The target is the nitrite reductase small subunit NirD.

Target sequence (residues written without a prefix): MTVARVGDVAPGTGKAVVVGDREIALFNVDGTFYALDNTCPHQGGPLAEGWIEGTQVTCPWHAWTFKLTDGKMTLGDYASVEPFDVRVEDDQVQVSRNPRPA

Starting antibody Fv (heavy chain H:, light chain L:, each numbered sequentially): VH: EVQLVESGGGLVQPGGSLRLSCAASGFTSKNFAASWVRQAPGKGLEWVASIFSVGSYTDYADSVKGRFTISADTSKNTAYLQMNSLRAEDTAVYYCARLPNPELQTWLWGQGTLVTVSS VL: DIQMTQSPSSLSASVGDRVTITCRASQDIIPLLAWYQQKPGKAPKLLIYSATSLESGVPSRFSGSGSGTDFTLTISSLQPEDFATYYCQQYYDTPYTFGQGTKVEIK

The predicted pose of the binder on its target:
């Protein structure tokens, strides 16, 4: 599904978008887009408002950090966020309706 | 060299106010997070307040809610604790802690500043 | 609030002894637990973070274990400088609560 244009999400930032009945955090890292479920598994903090460094995002509420590439917590195998496939076509950012399989 | 320096402690009467500062140097963190922890004389450690993401999330111990305010100034790499309506039981050494590397969840502590609330 | 129960409250030991201190959380905190050493008049010193990771500059005789609710700090061979009070702290969720402390005294 098309959820944004490339210019809607500045490099180094995230944006919450809706895909079906899901809220997805869309991230632009130097022109490469990543998508995760927007809800931090800790206490529900909004990952789209989180801090991006490299290919990681830090939740703004308690600083839990997840890899943008696979949604896994950087600390270890204790928590994860569902990742979604993203593609860019004709200045359109498109996110899959279902999470990426494991 | 990484340093955290607390300041602003002192002697104050009950009902008074103090503002503590926690100036950090030797690291930068784009995700500004800080905590204050206190220790009353002869007692254990008590968490007081935390701030994350320059104020997107704050929380306080029940004993200080409504009286204390945690804040951050990212341009000075400094966290603050505004303490109002001080009580004798607030007498403690106040330590600042910072989270320089959130992916490791490692908190860095200062050396503390003494607050004495006495008539 | 997450309660941290630390035991024992105090212990006496000799130089060279193996010392074990335990900390139990009232709920699963994954490994978001730290151990601190504190000597009189000094700030707490971080020994272990994330339950098992040794902080830089801390001697290898210190080790941590556990995940979930039950955690242990071990000093494999107690040294004279290790007589101090030890605290665990969970940092899973605010309030970031501490155990009540364990005082390690010379026998």

Every structure and binding effect described here is computed rather than measured.

## Mutant 1: H:W107→Y

Does H:W107→Y compromise predicted binding relative to the starting design?

Result: No, it roughly matches it, and the start remains the running best. Neither aromatic side chain at this CDR-H3 position makes steady contact with NirD. Small packing shifts elsewhere appear to matter little.

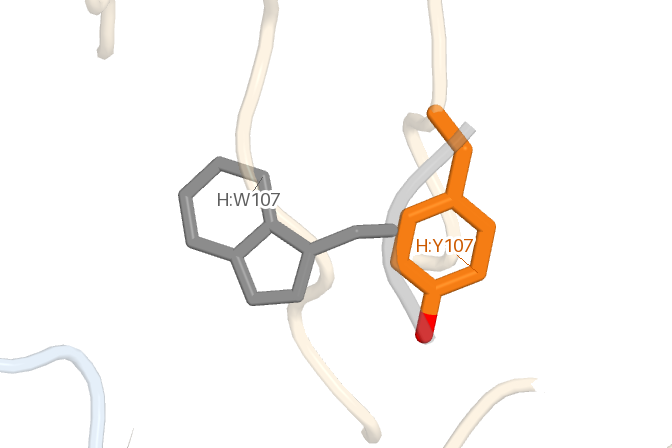
H:W107→Y, with the old side chain gray and the new one orange; target residues, blue in these close-ups, are too distant to appear. Here and below, any dashes link polar atoms that lie close in one sampled model; a bond that most other predictions lack is treated as absent in the text.

## Mutant 2: H:Y57→F

Is predicted binding worse or better with H:Y57→F?

Result: Most likely neither, so the edit is set aside. In CDR-H2, phenylalanine keeps the tyrosine's packing against target W61 and H62 but loses its hydrogen bond to H62. The hydroxyl seems dispensable.

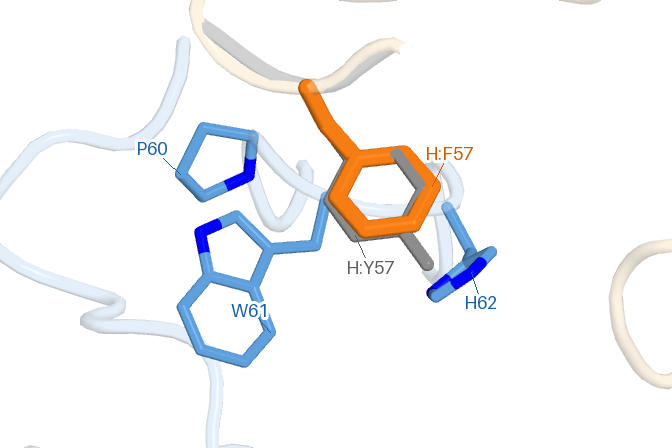
H:Y57→F beside target P60, W61 and H62.

## Mutant 3: H:L99→P + H:L104→E

If we make H:L99→P + H:L104→E, do we lose predicted affinity?

Result: Yes, it falls, and the pair is dropped. These CDR-H3 leucines only graze target A63 and L75, respectively, and their replacements make no steady contact. H:N31 and H:G55 gain hydrogen bonds, but H:Q105 loses its bond to the A63 backbone. Either the proline or the new charge could be unsettling the loop.

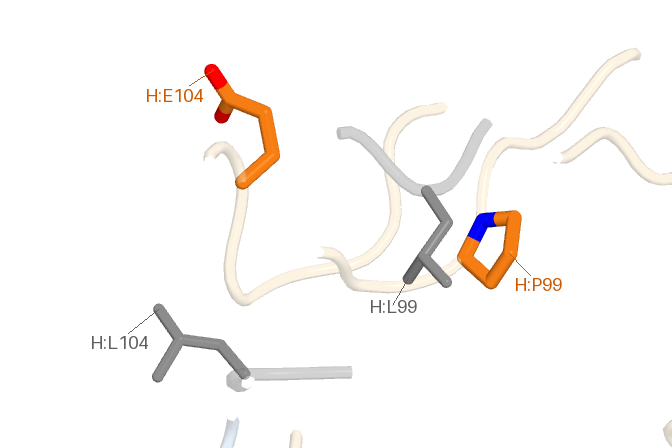
H:L99→P + H:L104→E, with the old binder laid onto the new pose and no target residue within range.

## Mutant 4: L:D93→S

Does L:D93→S compromise modelled binding relative to the running best?

Result: No, it is about level, and the running best stands. The CDR-L3 aspartate packs against target H42 and Q43 and hydrogen-bonds to Q43 and H62, whereas serine merely brushes H42 and Q43. These bonds may add little because polar groups can also bond with water.

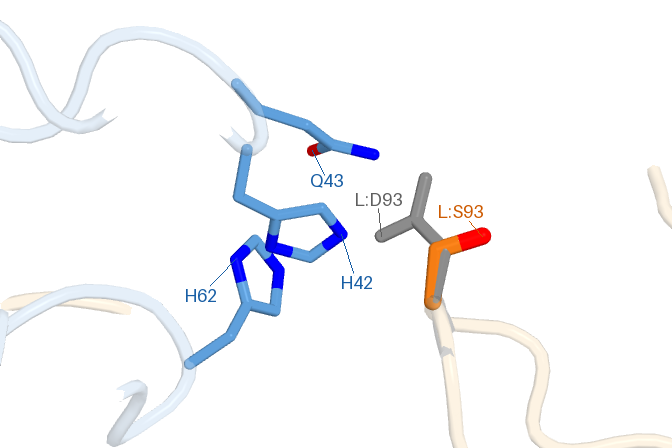
L:D93→S near target H42, Q43 and H62.

## Mutant 5: H:F52→I + L:I30→F

Should we expect worse or better binding with H:F52→I + L:I30→F?

Result: Far worse, most likely, and neither edit is kept. H:F52 in CDR-H2 rests on target W61, H62 and A63, while L:I30 in CDR-L1 meets W64, M73 and Y78. The mutant cannot be placed reliably on NirD. Two hydrophobic contacts change shape together, so neither can be singled out.

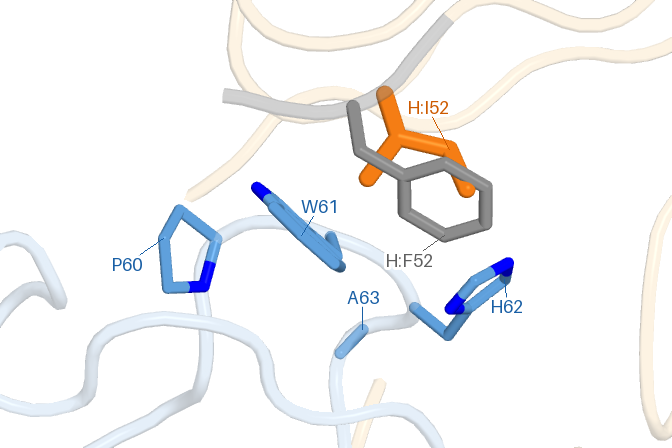
The H:F52→I edit with target P60, W61, H62 and A63.

## Mutant 6: L:I30→P

If we make L:I30→P, do we lose predicted affinity?

Result: Yes, it falls sharply, and isoleucine stays. Again, no dependable bound structure emerges. Proline probably cannot fill the space against target W64, M73 and Y78, and beside L:P31 it may also distort the loop.

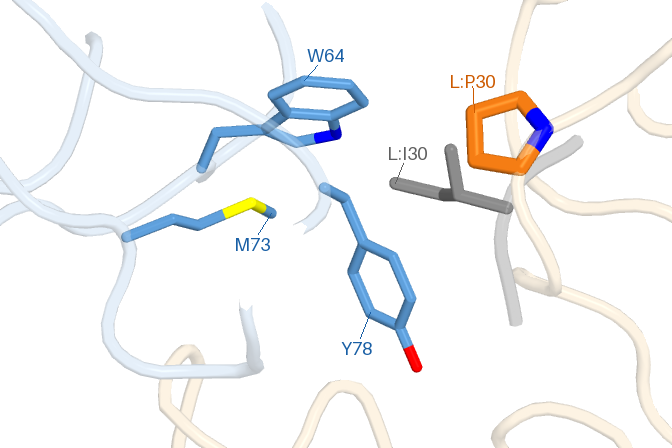
L:I30→P next to target W64, M73 and Y78.

## Mutant 7: L:P31→V

Does L:P31→V compromise predicted binding?

Result: No, it about matches the running best, which is unchanged. Valine lies against target L75 and Y78 just as proline does, suggesting that a small nonpolar side chain is enough at this CDR-L1 position.

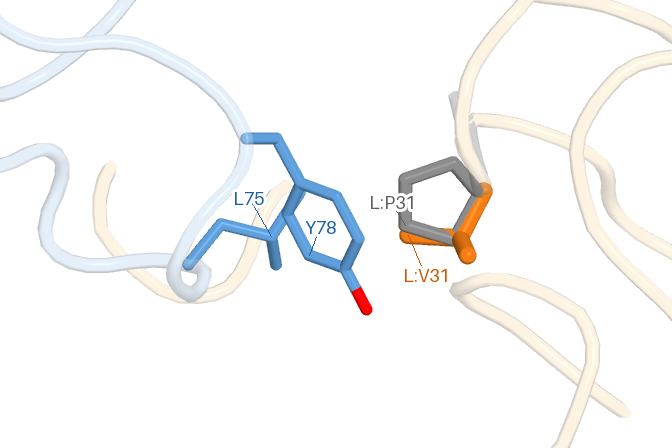
L:P31→V against target L75 and Y78.

## Mutant 8: H:F52→V

Does modelled binding get worse or better with H:F52→V?

Result: Better, most likely, and this becomes the running best. Phenylalanine contacts target W61, H62 and A63; valine keeps H62 and trades the others for W51 and P60. The smaller side chain may let CDR-H2 settle against that nonpolar surface, outweighing the packing lost at H:K30, H:P102 and H:E103.

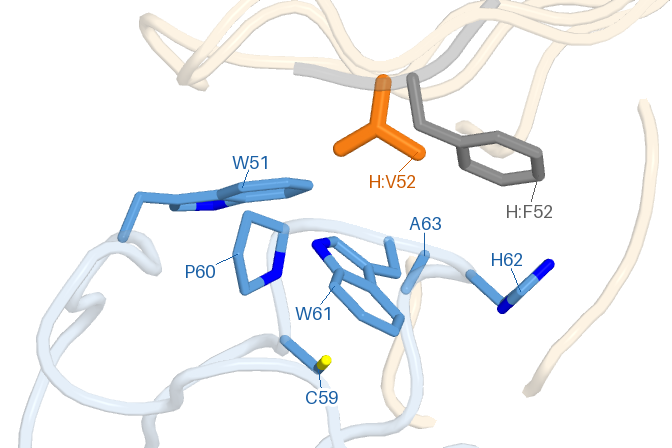
H:F52→V among target W51 and C59 through A63.

## Mutant 9: H:V52→I

If we make H:V52→I, do we lose predicted affinity?

Result: Yes, it falls, so valine stays. Isoleucine keeps target P60 but exchanges W51 and H62 for W61 and A63, and neighboring H:V54 loses P60. One extra carbon seems enough to shift the loop's fit.

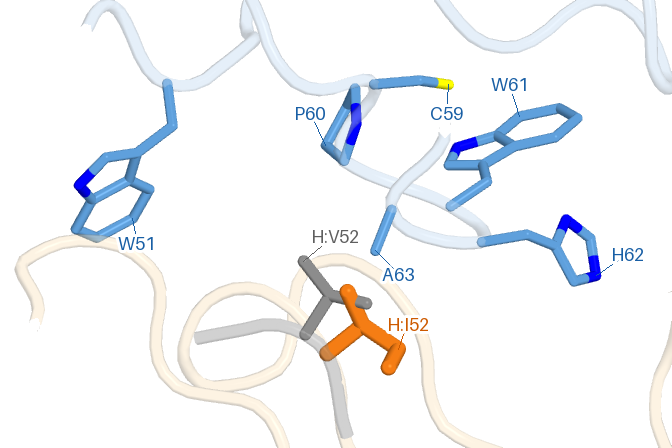
H:V52→I among target W51 and C59 through A63.

## Mutant 10: H:Y57→I

Does H:Y57→I compromise computed binding relative to the running best?

Result: Yes, it does, and tyrosine is retained. Both side chains touch target W61, but in the mutant H:Q105 loses its hydrogen bond to the A63 backbone. Since phenylalanine is tolerated in the starting design, a flat aromatic ring is probably what suits this position.

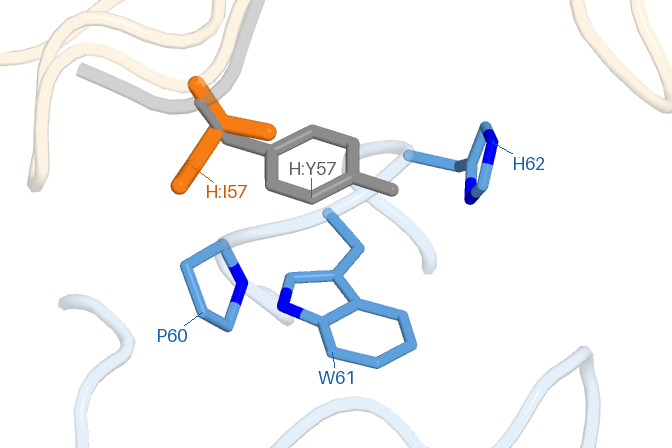
H:Y57→I beside target P60, W61 and H62.

## Mutant 11: H:S29→R + L:L32→F

Is binding expected to get worse or better with H:S29→R + L:L32→F?

Result: Worse, most likely, so both are discarded. In CDR-H1, serine hydrogen-bonds to target E53, which arginine hardly reaches despite its opposite charge. In CDR-L1, phenylalanine adds M73 to leucine's contacts with W64 and L75, but L:I30 loses W64 and L:P31 loses L75. The lost bond, crowding by the ring, or both could be responsible.

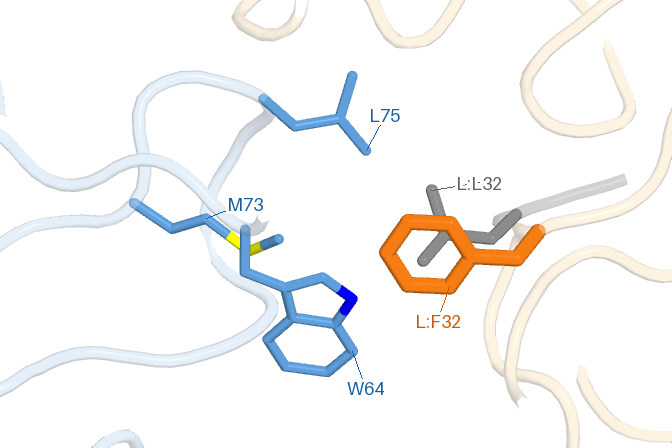
The L:L32→F edit with target W64, M73 and L75.

## Mutant 12: H:L104→I + L:Y91→L

If we make H:L104→I + L:Y91→L, do we lose predicted affinity?

Result: No, we gain it, and both edits join the running best. H:104 goes from no steady contact to a light touch on target L75, while L:91 in CDR-L3 has no lasting contact before or after. The contacts do not explain the gain, and neither edit can be credited alone.

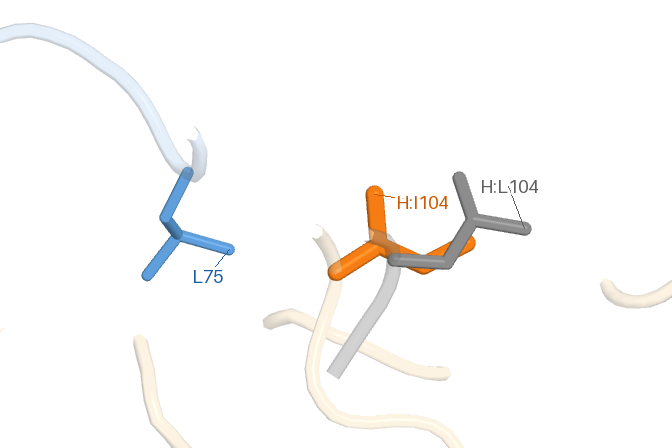
The H:L104→I edit near target L75.

## Mutant 13: L:L32→R

Does L:L32→R compromise predicted binding?

Result: Yes, severely, and leucine stays. Arginine still meets target W64 but loses L75, and a hydrogen bond gained between L:D93 and Q43 does not compensate. A long, charged side chain is probably costly in this hydrophobic patch.

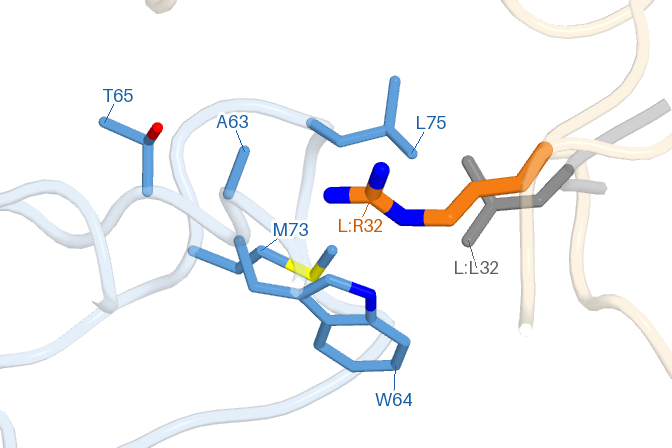
L:L32→R with target A63, W64, T65, M73 and L75.

## Mutant 14: H:F32→Y + H:E103→D

Is modelled binding worse or better with H:F32→Y + H:E103→D?

Result: Worse, most likely, and the running best holds. Either ring at H:32 in CDR-H1 only skims target W51. In CDR-H3, aspartate packs against T65 and T74 but lacks the hydrogen bond from H:E103's backbone to T74. H:V54 also loses P60. The missing bond is a plausible cause, though the edits are not tested separately.

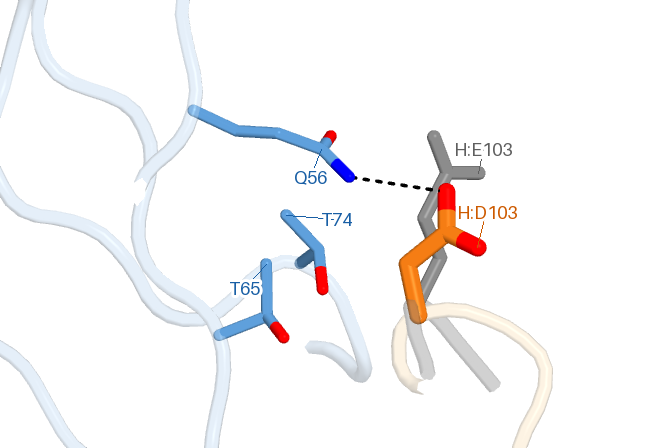
The H:E103→D edit near target Q56, T65 and T74.

## Mutant 15: L:D93→L

If we make L:D93→L, do we lose predicted affinity?

Result: No, it stays about the same, and the edit is not adopted. Leucine gives up aspartate's contact with target H42 and hydrogen bond to H62, and instead packs against Q43 and H62. As with serine, the charge appears unnecessary.

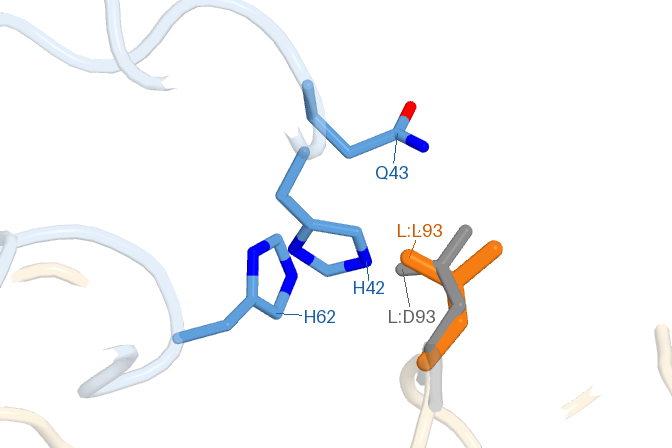
L:D93→L near target H42, Q43 and H62.

## Mutant 16: H:P100→T

Does H:P100→T compromise computed binding relative to the running best?

Result: No, it is an improvement and is carried forward. Neither residue makes steady contact with NirD, yet L:I30 picks up packing with target M73 and L:D93 a hydrogen bond to Q43. Removing proline's backbone constraint may let CDR-H3 relax and the Fv seat better.

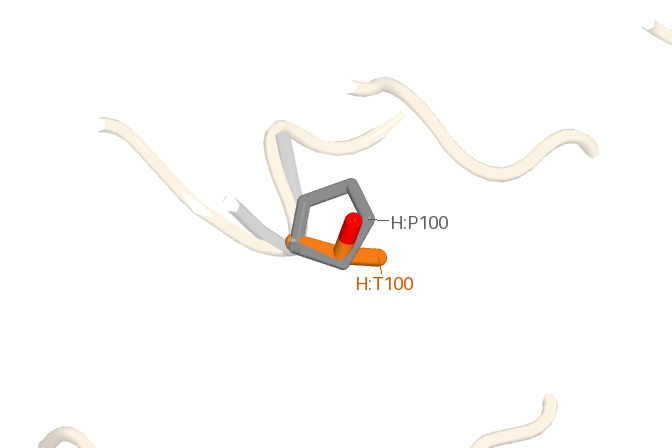
H:P100→T, with no target residue close enough to show.

## Mutant 17: H:V52→F

Should we expect worse or better binding with H:V52→F?

Result: Worse, most likely, so valine remains. Restoring phenylalanine swaps target W51 and P60 for W61, H62 and A63. H:K30 regains W51, but H:S29 loses its hydrogen bond to E53. The preference for the smaller side chain persists in this newer background.

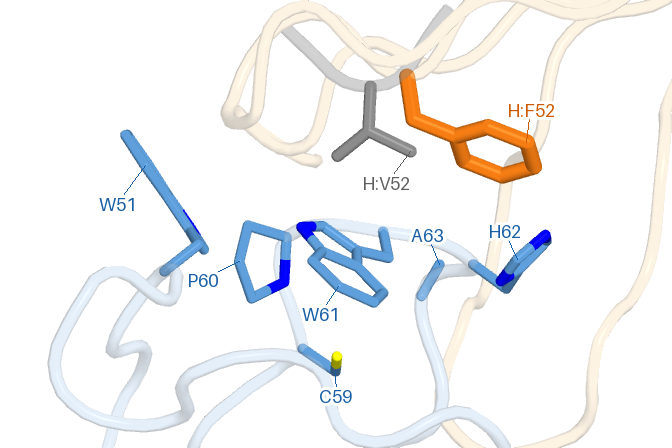
H:V52→F among target W51 and C59 through A63.

## Mutant 18: L:D93→T + L:Y96→H

If we make L:D93→T + L:Y96→H, do we lose predicted affinity?

Result: Yes, it falls, and the pair is left out. Threonine keeps aspartate's hydrogen bonds to target Q43 and H62 but loses its packing with H42. Also in CDR-L3, histidine lacks the tyrosine's faint contact with H62. The tolerance of L:93 for serine and leucine casts suspicion on L:Y96→H, without proving it responsible.

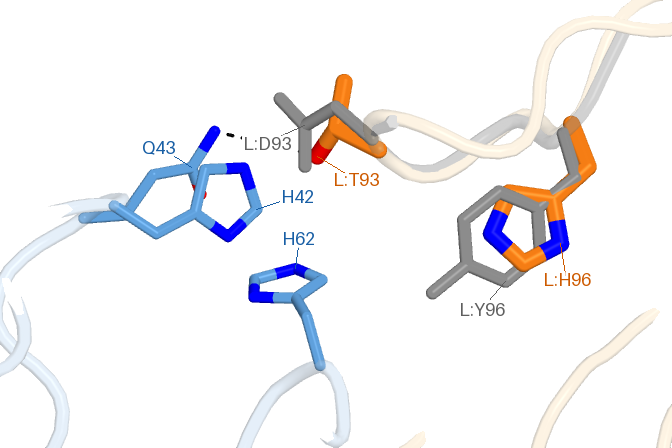
L:D93→T + L:Y96→H with target H42, Q43 and H62.

## The overall best design

Mutant 16 is the overall best, carrying H:F52→V + H:P100→T + H:L104→I + L:Y91→L. Its predicted binding is far better than the start's, and its interface is modelled with confidence.

Final sequence: VH: EVQLVESGGGLVQPGGSLRLSCAASGFTSKNFAASWVRQAPGKGLEWVASIVSVGSYTDYADSVKGRFTISADTSKNTAYLQMNSLRAEDTAVYYCARLTNPEIQTWLWGQGTLVTVSS VL: DIQMTQSPSSLSASVGDRVTITCRASQDIIPLLAWYQQKPGKAPKLLIYSATSLESGVPSRFSGSGSGTDFTLTISSLQPEDFATYYCQQLYDTPYTFGQGTKVEIK

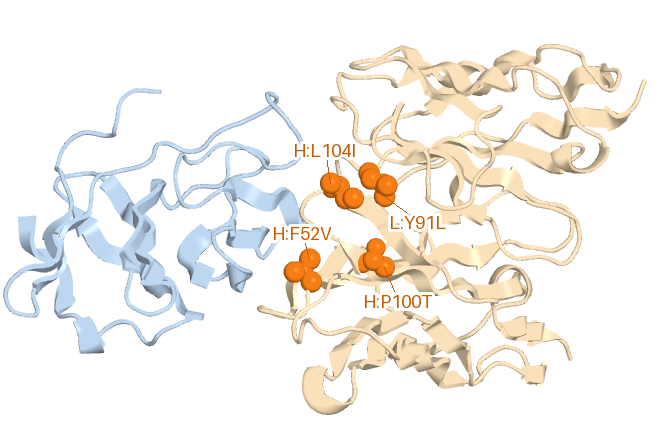
The final complex, with the target pale blue, the binder pale orange and side chains that differ from the start as orange spheres.

## What NirD wants from a binder

The predictions favor closely fitted nonpolar side chains on two patches. Against target W64, M73, L75 and Y78, they favor isoleucine at L:30, proline or valine at L:31, and leucine at L:32. Against W51 and P60 through H62, they favor a compact valine at H:52 and an aromatic ring at H:57, with H:N31 and H:V54 adding packing.

The best model also keeps hydrogen bonds from H:S29 to E53, the H:E103 backbone to T74, H:Q105 to the A63 backbone, and the L:Y92 backbone to H42, though none is tested in isolation. L:93 accepts aspartate, serine or leucine. Positions with little direct contact matter too: the predictions favor threonine over proline at H:100, and H:I104 together with L:L91.

Above all, they argue against proline at L:30 and arginine at L:32, and also against phenylalanine or isoleucine at H:52 and isoleucine at H:57.